User: The target is an endonuclease from candidate phyla bacteria, possibly just one domain of it.

Target sequence: MYYVYILRSGSNNKYYIGYTSDLNQRIKSHNSGRNKSTKVGIPWKVVHNEQFEDKKSAWLREKQIKDYKGGEAFKKLINGGVA

Starting minibinder: QTFRQLRRKALKKIPKIKVVLRKIDRARATIAAVRGNSRLLRRAQNRLNDLEDEQDALSDIVNSAEKKMAKIAGGGQRRALRALERKRARLFEQ

Backbone model:
């Protein structure tokens, strides 16, 4: 099982988009200060996730979401489909 | 940066991504094997997290290069870009 996830920072309101094989442990790691790229945005909250059975599908989806560049498609995704 | 320079940058990262993905598979297997030992489990989880950070960083470099290549690609360069994209995508097949 693979996950594509979106975090929102509670400290700076930025978003982080990632892909992982272990969602719960990955979120704990982002909030622990171990991850240099996300350390400054602690605390992080999961605002969206999608599950995939295969690695390629999850990777392609993560890439697609990153390509939204925070535009309307991204906003619909994190707002539960409401524009 | 030129199309050729961007392509070379991305191609250099693809073997590194392949290695990191294999290491991620091993780290997942280790987590399953040591689930009954809390110290070994925590170490394996930290290792997996570090590897996923490395994979993210490498993928971001390639993603950025591919986007720049797409903006400037002419005729035959678009075929080369699609070939690069397919090469990377195959790394994620089981």
């Amino acid at each position: 099982m693979y996950y594509v996830y979106i975090l929102r920072s509670g400290s700076n309101n930025k978003y982080y988009i990632g892909y992982t094989s272990d969602l719960n442990q990955r979120i704990k790691s982002h909030n622990s200060g171990r991850n240099k790229s996300t350390k400054v945005g602690i605390p992080w909250k999961v605002v969206h996730n999608e599950q995939f059975e295969d690695k390629k599908s999850a990777w392609l989806r993560e890439k697609q979401i990153k390509d939204y560049k925070g535009g309307e498609a991204f906003k619909k995704l994190i707002n539960g489909g409401v524009a | 940066q030129t199309f050729r320079q961007l392509r070379r940058k991305a191609l250099k990262k693809i073997p590194k991504i392949k290695v990191v993905l294999r290491k991620i598979d091993r780290a997942r297997a280790t987590i399953a094997a040591v689930r009954g030992n809390s110290r070994l489990l925590r170490r394996a989880q930290n290792r997996l997290n570090d590897l996923e950070d490395e994979q993210d960083a490498l993928s971001d470099i390639v993603n950025s290069a591919e986007k720049k290549m797409a903006k400037i690609a002419g005729g035959g360069q678009r075929r080369a870009l699609r070939a690069l994209e397919r090469k990377r995508a195959r790394l994620f097949e089981q």

Model: Every structure and binding outcome here is a prediction from a modelled interface, not a measurement.

User: Before I order the binder mutant N46W, N49E, E52T and D56Y, tell me: does it hurt binding?

Model: Yes, predicted binding suffers badly, and no reliable pose emerges. The original residues, all on binder helix 2, touch target Y16, T20, S21, R26, S29 and R34. Removing the E52 and D56 salt bridges to target R26 may matter, but the four mutations cannot be separated.

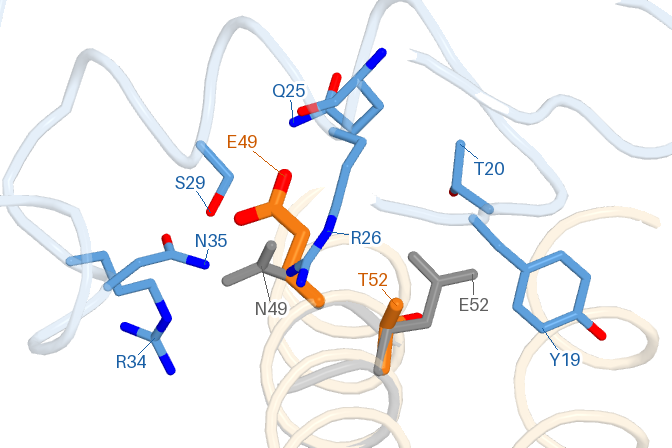
N49E and E52T overlaid on the starting pose near target T20, R26 and S29, with old side chains gray, new ones orange and target residues blue. Here and below, any dashes link polar atoms that lie close in one sampled model; the discussion ignores those that don't recur across predictions.

User: How do D25N, R28I, N46D and E93D affect recognition of the target?

Model: Predicted recognition suffers severely, with no dependable placement. In the starting design, which remains the incumbent, D25 and E93 pair with target K55 and K56, R28 hydrogen-bonds to target Y2 and S21, and N46 touches target R34.

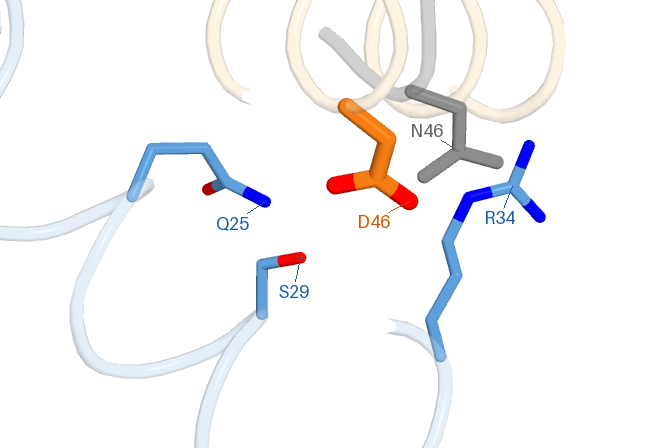
N46D overlaid on the starting pose near target Q25, S29 and R34.

User: Could F92L cost the binder some grip?

Model: Yes, the modelled grip loosens greatly. On helix 3, F92 nestles among target Y19, K55, K56 and W59. Leucine keeps only K56 and W59 and loses a backbone hydrogen bond, suggesting that this site needs a broad ring.

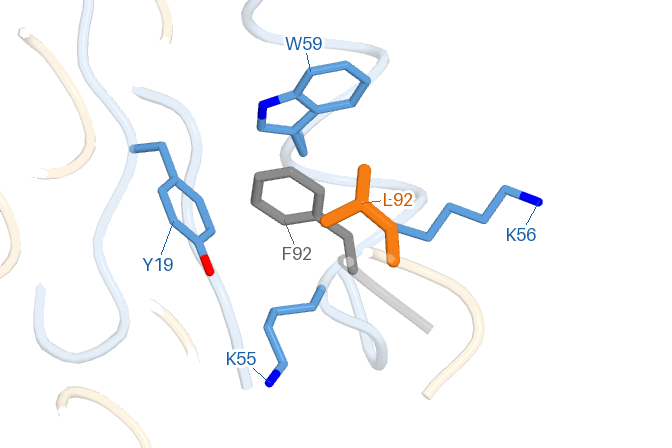
F92L beside target Y19, K55, K56 and W59.

User: Do R28E and R88K hurt binding?

Model: No, they are predicted to be essentially neutral, so the incumbent stays. E28 gives up target Y2 but still hydrogen-bonds to target S21, while K88 rests on target W59 as arginine does. Binder D56 switches its salt bridge from target R26 to K66.

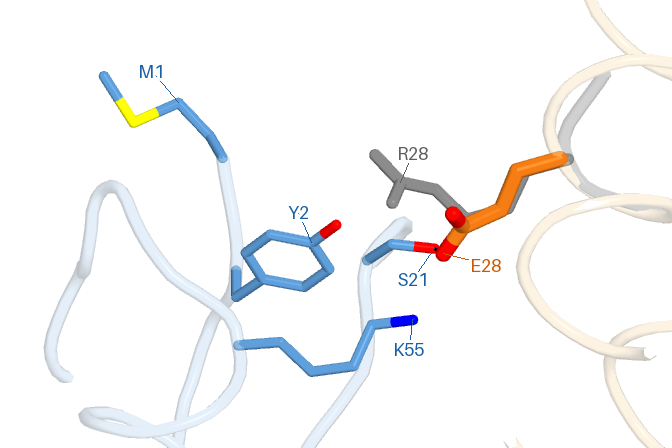
R28E near target Y2, S21 and K55.

User: What does F92Y do to recognition?

Model: Predicted recognition improves, making this mutant the incumbent. Tyrosine keeps the ring against target Y19, K55, K56 and W59, along with the backbone hydrogen bond. Its hydroxyl may suit the site's polar rim, but the unchanged contacts do not explain the gain.

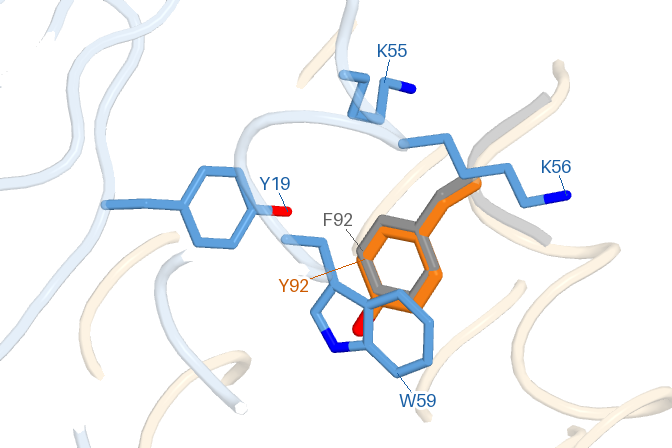
F92Y among target Y19, K55, K56 and W59.

User: Could D25E, D50G, A89P and Y92F weaken the grip?

Model: Yes, the computed grip loosens sharply. E25 still pairs with target K55, but G50 loses the salt bridge to target R34, and F92 no longer reaches target Y19. P89 still touches target W59, though proline may strain helix 3.

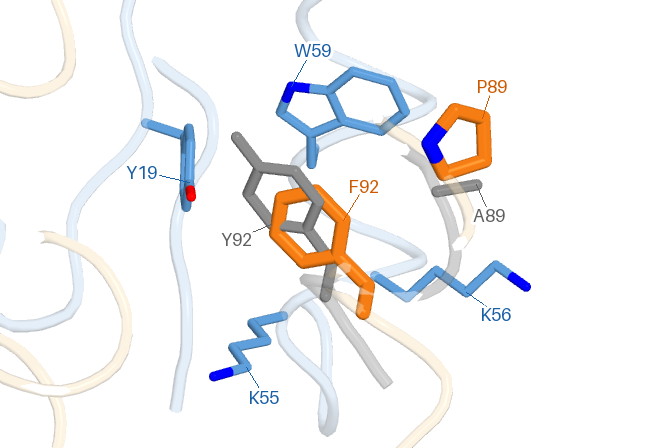
Y92F and A89P near target Y19, K55, K56 and W59.

User: Before I order D50Y, does it harm binding?

Model: Yes, predicted binding suffers. On helix 2, D50 forms a salt bridge with target loop residue R34. Tyrosine finds no lasting partner, and binder N46 also loses touch with R34. That arginine appears to favor a negative charge over an aromatic surface.

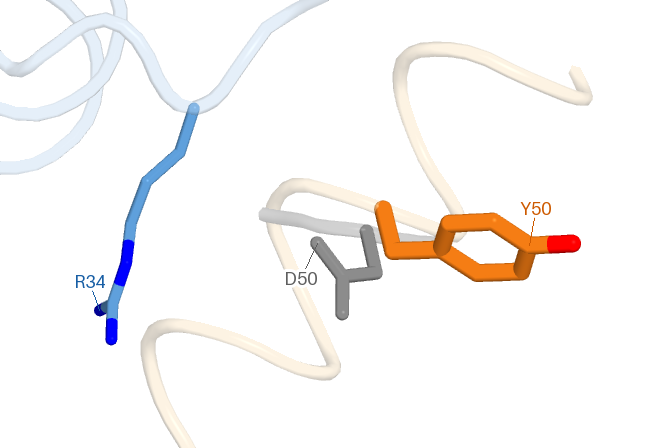
D50Y beside target R34.

User: Help me understand the effect of R28E and E52K on recognition.

Model: Modelled recognition improves, and both mutations enter the incumbent. E28 keeps only a hydrogen bond, to target S21. K52 trades glutamate's contacts with target T20, S21 and R26 for a hydrogen bond to the backbone of target Y19, a residue that binder Q55 now also hydrogen-bonds to. Neither mutation can be credited alone.

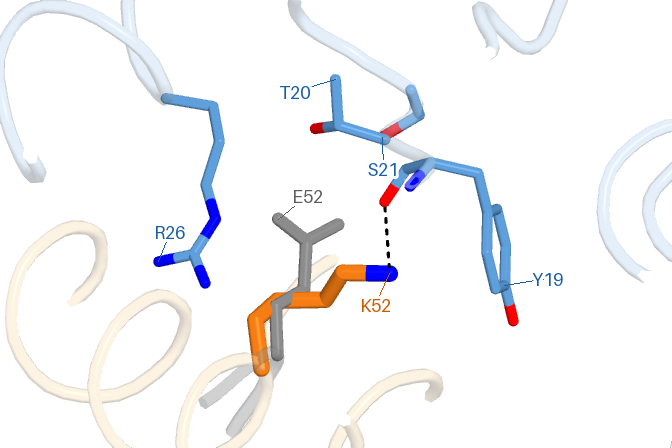
E52K near target Y19, T20, S21 and R26.

User: Could Q55R and D56H cost some grip?

Model: Yes, much of the predicted grip goes. R55 gains a salt bridge to target E62 but loses glutamine's hydrogen bond to target Y19. H56 reaches target I17 and K66, yet gives up the hydrogen bond to target Y16 and the salt bridge to R26. The new contacts apparently do not compensate.

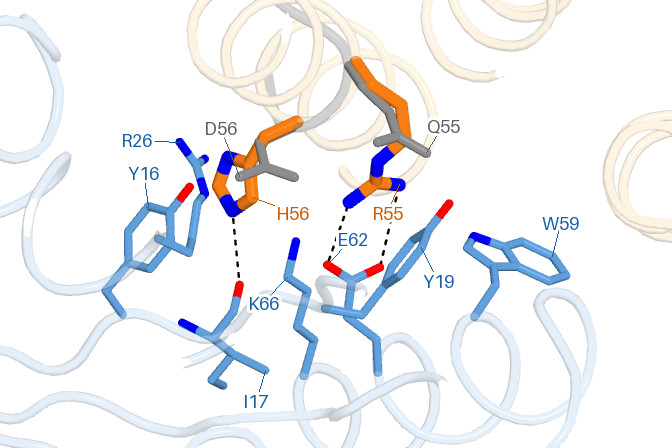
D56H and Q55R near target Y16, Y19, R26, E62 and K66.

User: Do D53R, N63L, K67Y and E93S damage binding?

Model: Yes, predicted binding suffers heavily, and the pose becomes uncertain. In the incumbent, D53 engages target R26 and N35, and E93 pairs with target K56. N63 only grazes the target, while K67 lies against target K69. Placing arginine opposite R26 plausibly causes repulsion.

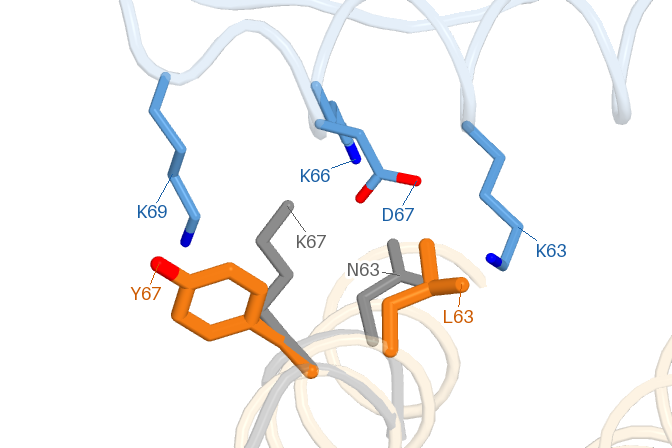
K67Y and N63L overlaid on the incumbent's pose near target K63, K66, D67 and K69.

User: How does recognition respond to D25N, R39K, Q45N and N49G?

Model: It is predicted to fall steeply. N25 reduces a salt bridge with target K55 to a hydrogen bond, and G49 loses bonds to target Q25 and R26. N45 still touches Q25, and position 39 stays off the interface. Binder D53 also lets go of target N35, and D56 of target R26.

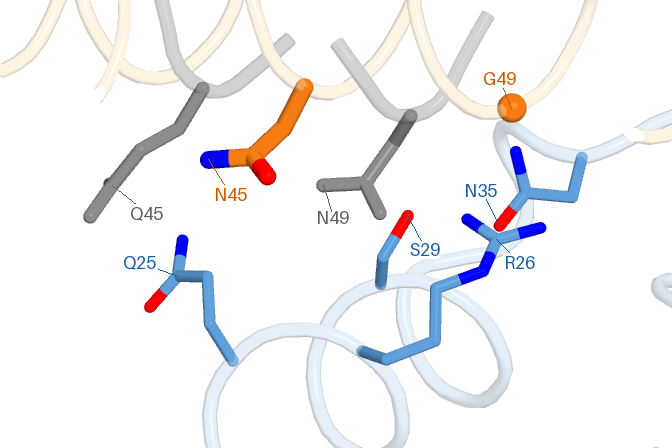
N49G and Q45N near target Q25, R26, S29 and N35.

User: Could D50K, D56Y, E66D and Y92M loosen the grip?

Model: Yes, the modelled grip loosens drastically, leaving no trustworthy pose. The mutant removes the acids facing target R34 and R26, shortens the one facing target K63, and takes away the ring beside target W59. Any of these could contribute.

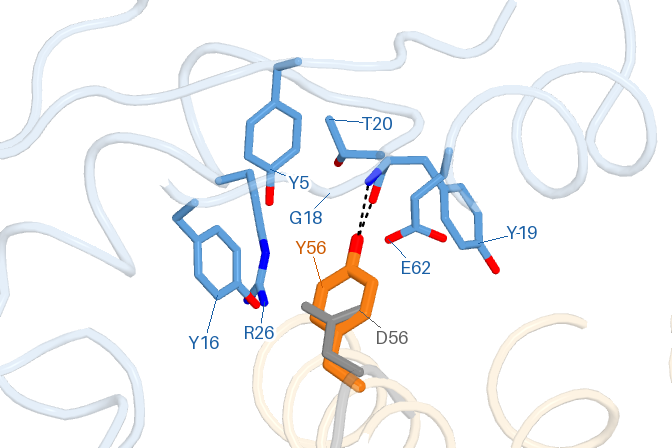
D56Y near target Y16, R26 and E62.

User: Before R88M and Y92L go on the order sheet, do they hurt binding?

Model: Yes, predicted binding suffers greatly. M88 stays on target W59 and removes a positive charge near target K63. L92 picks up target L60 but loses Y19 and K55, echoing the earlier result for leucine alone.

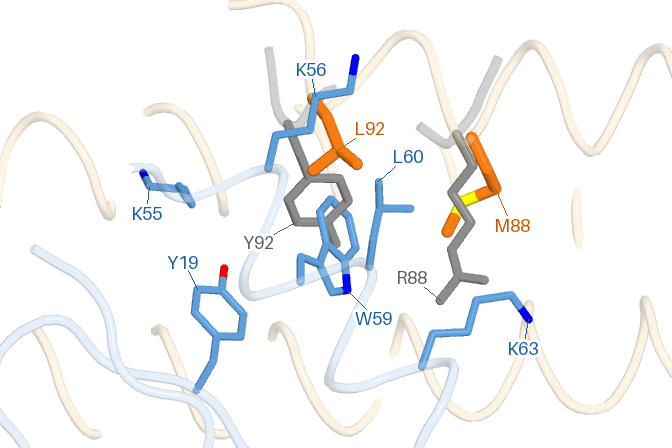
Y92L and R88M near target Y19, K55, W59, L60 and K63.

User: What about recognition with Q45Y, D50W, Q55F and A89D?

Model: Predicted recognition is far poorer, with no credible pose. Aromatics replace the polar partners of target Q25, R34 and Y19, and an acid replaces the alanine against target W59. Lost polar bonds and crowding are both plausible causes.

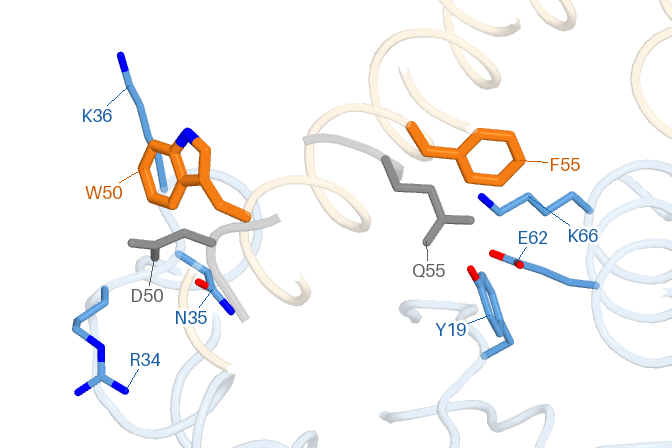
Q55F and D50W near target Y19, R34 and N35.

User: Could R88K and E93R cost any grip?

Model: Yes, the computed grip loosens considerably. K88 slips off target W59, and R93, near the binder's end, loses the salt bridge to target K56. Since R88K is tolerated alongside R28E earlier, the charge reversal is the likelier cause.

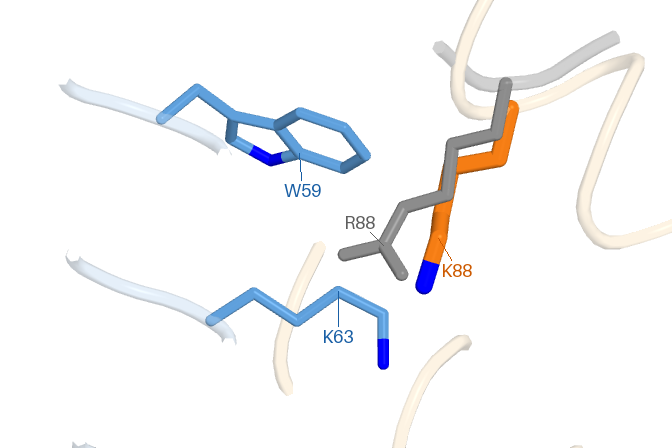
R88K near target W59 and K63.

User: Do N46W, D50E, Y92D and E93D impair binding?

Model: Yes, predicted binding drops far, and no convincing pose remains. Positions 46 and 50 normally meet target R34, and E93 meets target K56. Although both acids keep their charge, D92 offers no ring for target Y19 and W59, which may be the greatest loss.

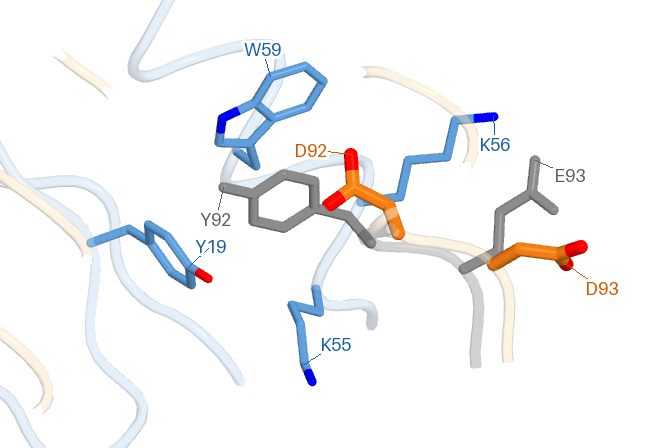
Y92D and E93D overlaid on the incumbent's pose near target Y19, K55, K56 and W59.

User: How do L40A and K52E change recognition?

Model: Predicted recognition looks essentially the same, so the incumbent stands. Position 40 has no lasting target contact either way. E52 exchanges lysine's bond to the target Y19 backbone for a hydrogen bond to target T20 and a salt bridge to R26. Either charge seems workable here.

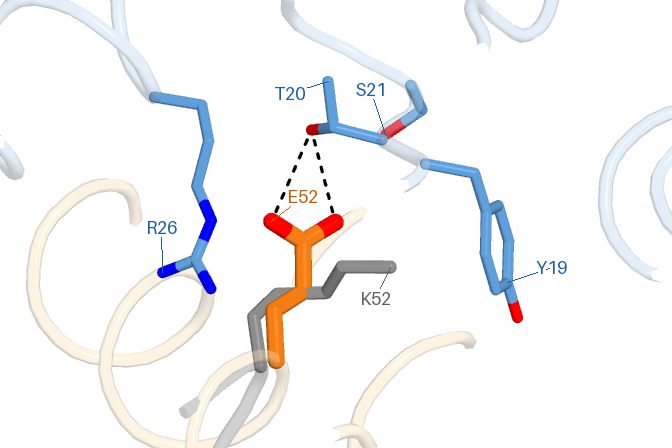
K52E near target Y19, T20, S21 and R26.

User: Could Q45R, N49G, K52E and Q55R cost the binder some grip?

Model: No, the predicted grip tightens, and this becomes the incumbent. R45 adds a hydrogen bond to target Q25. G49 loses its side-chain contacts but keeps a backbone bond to target R26. E52 bonds to target T20 instead of Y19, while R55 lies against target Y19 and bonds to its backbone. N49G and Q55R both appear in much poorer mutants, so context seems to matter, and no single mutation earns the credit.

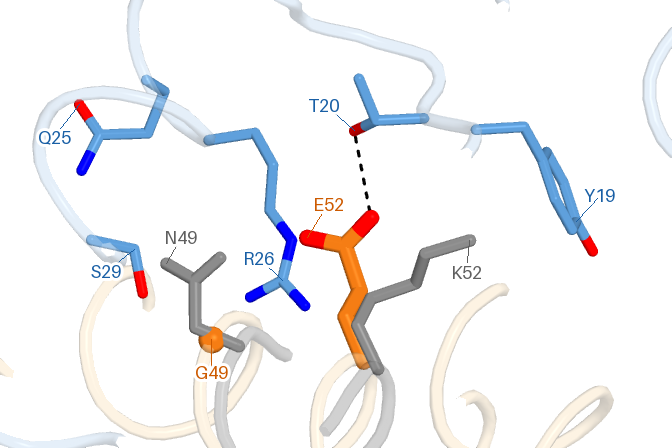
N49G and K52E near target T20, Q25, R26 and S29.

User: Before I order N46W, D56F, K67F and Y92L, do they hurt binding?

Model: Yes, predicted binding suffers badly, and the pose moves. W46 still touches target R34. F56 rests on target Y16, I17 and K66 but loses the bonds to Y16 and R26. F67 forfeits a salt bridge to target D67, and L92 leaves target K55 and K56. Binder D60 also loses its pairing with target K66.

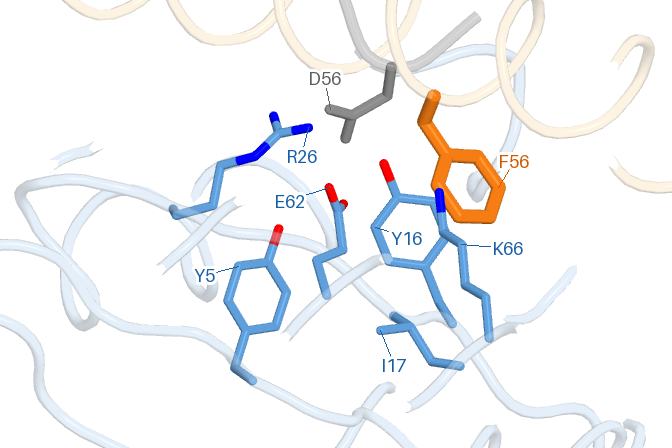
D56F near target Y16, I17, R26 and K66.

User: Which design comes out best, and what does this target want?

Model: The best carries R28E, Q45R, N49G, Q55R and F92Y. It has a confidently modelled interface and is predicted to bind far better than the start.

Final sequence: QTFRQLRRKALKKIPKIKVVLRKIDRAEATIAAVRGNSRLLRRARNRLGDLEDERDALSDIVNSAEKKMAKIAGGGQRRALRALERKRARLYEQ

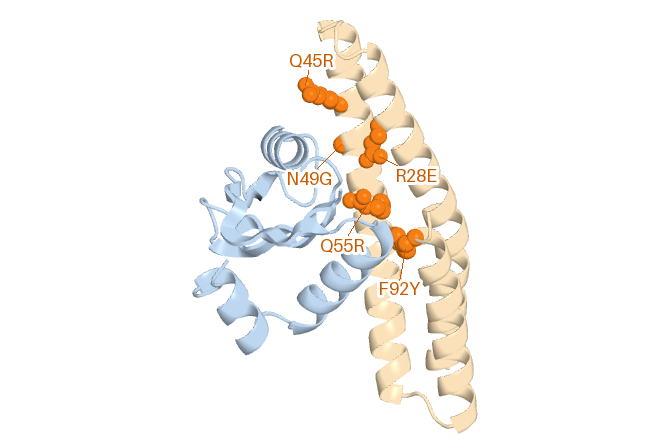
The final complex, with the target pale blue, the binder pale orange and side chains that differ from the start as orange spheres.

The predictions favor an aromatic ring at binder position 92, with tyrosine ahead of phenylalanine, against target K55, K56 and W59. Binder R88 and A89 complete the packing around W59.

They also favor acids facing the target's many positive charges. Binder D50 pairs with target R34, binder D53 and D56 with target R26, and binder D25, D60, E66 and E93 with target K55, K66, K63 and K56 respectively. Only D50 is tested alone, so the evidence for the others is weaker.

Binder positions 28 and 52 appear to accept either charge when they can hydrogen-bond, and arginines at 45 and 55 suit target Q25 and Y19 in the final combination. The predictions argue against losing the ring at 92, reversing the charge at 50, 53 or 93, and replacing D50 or D56 with aromatic side chains.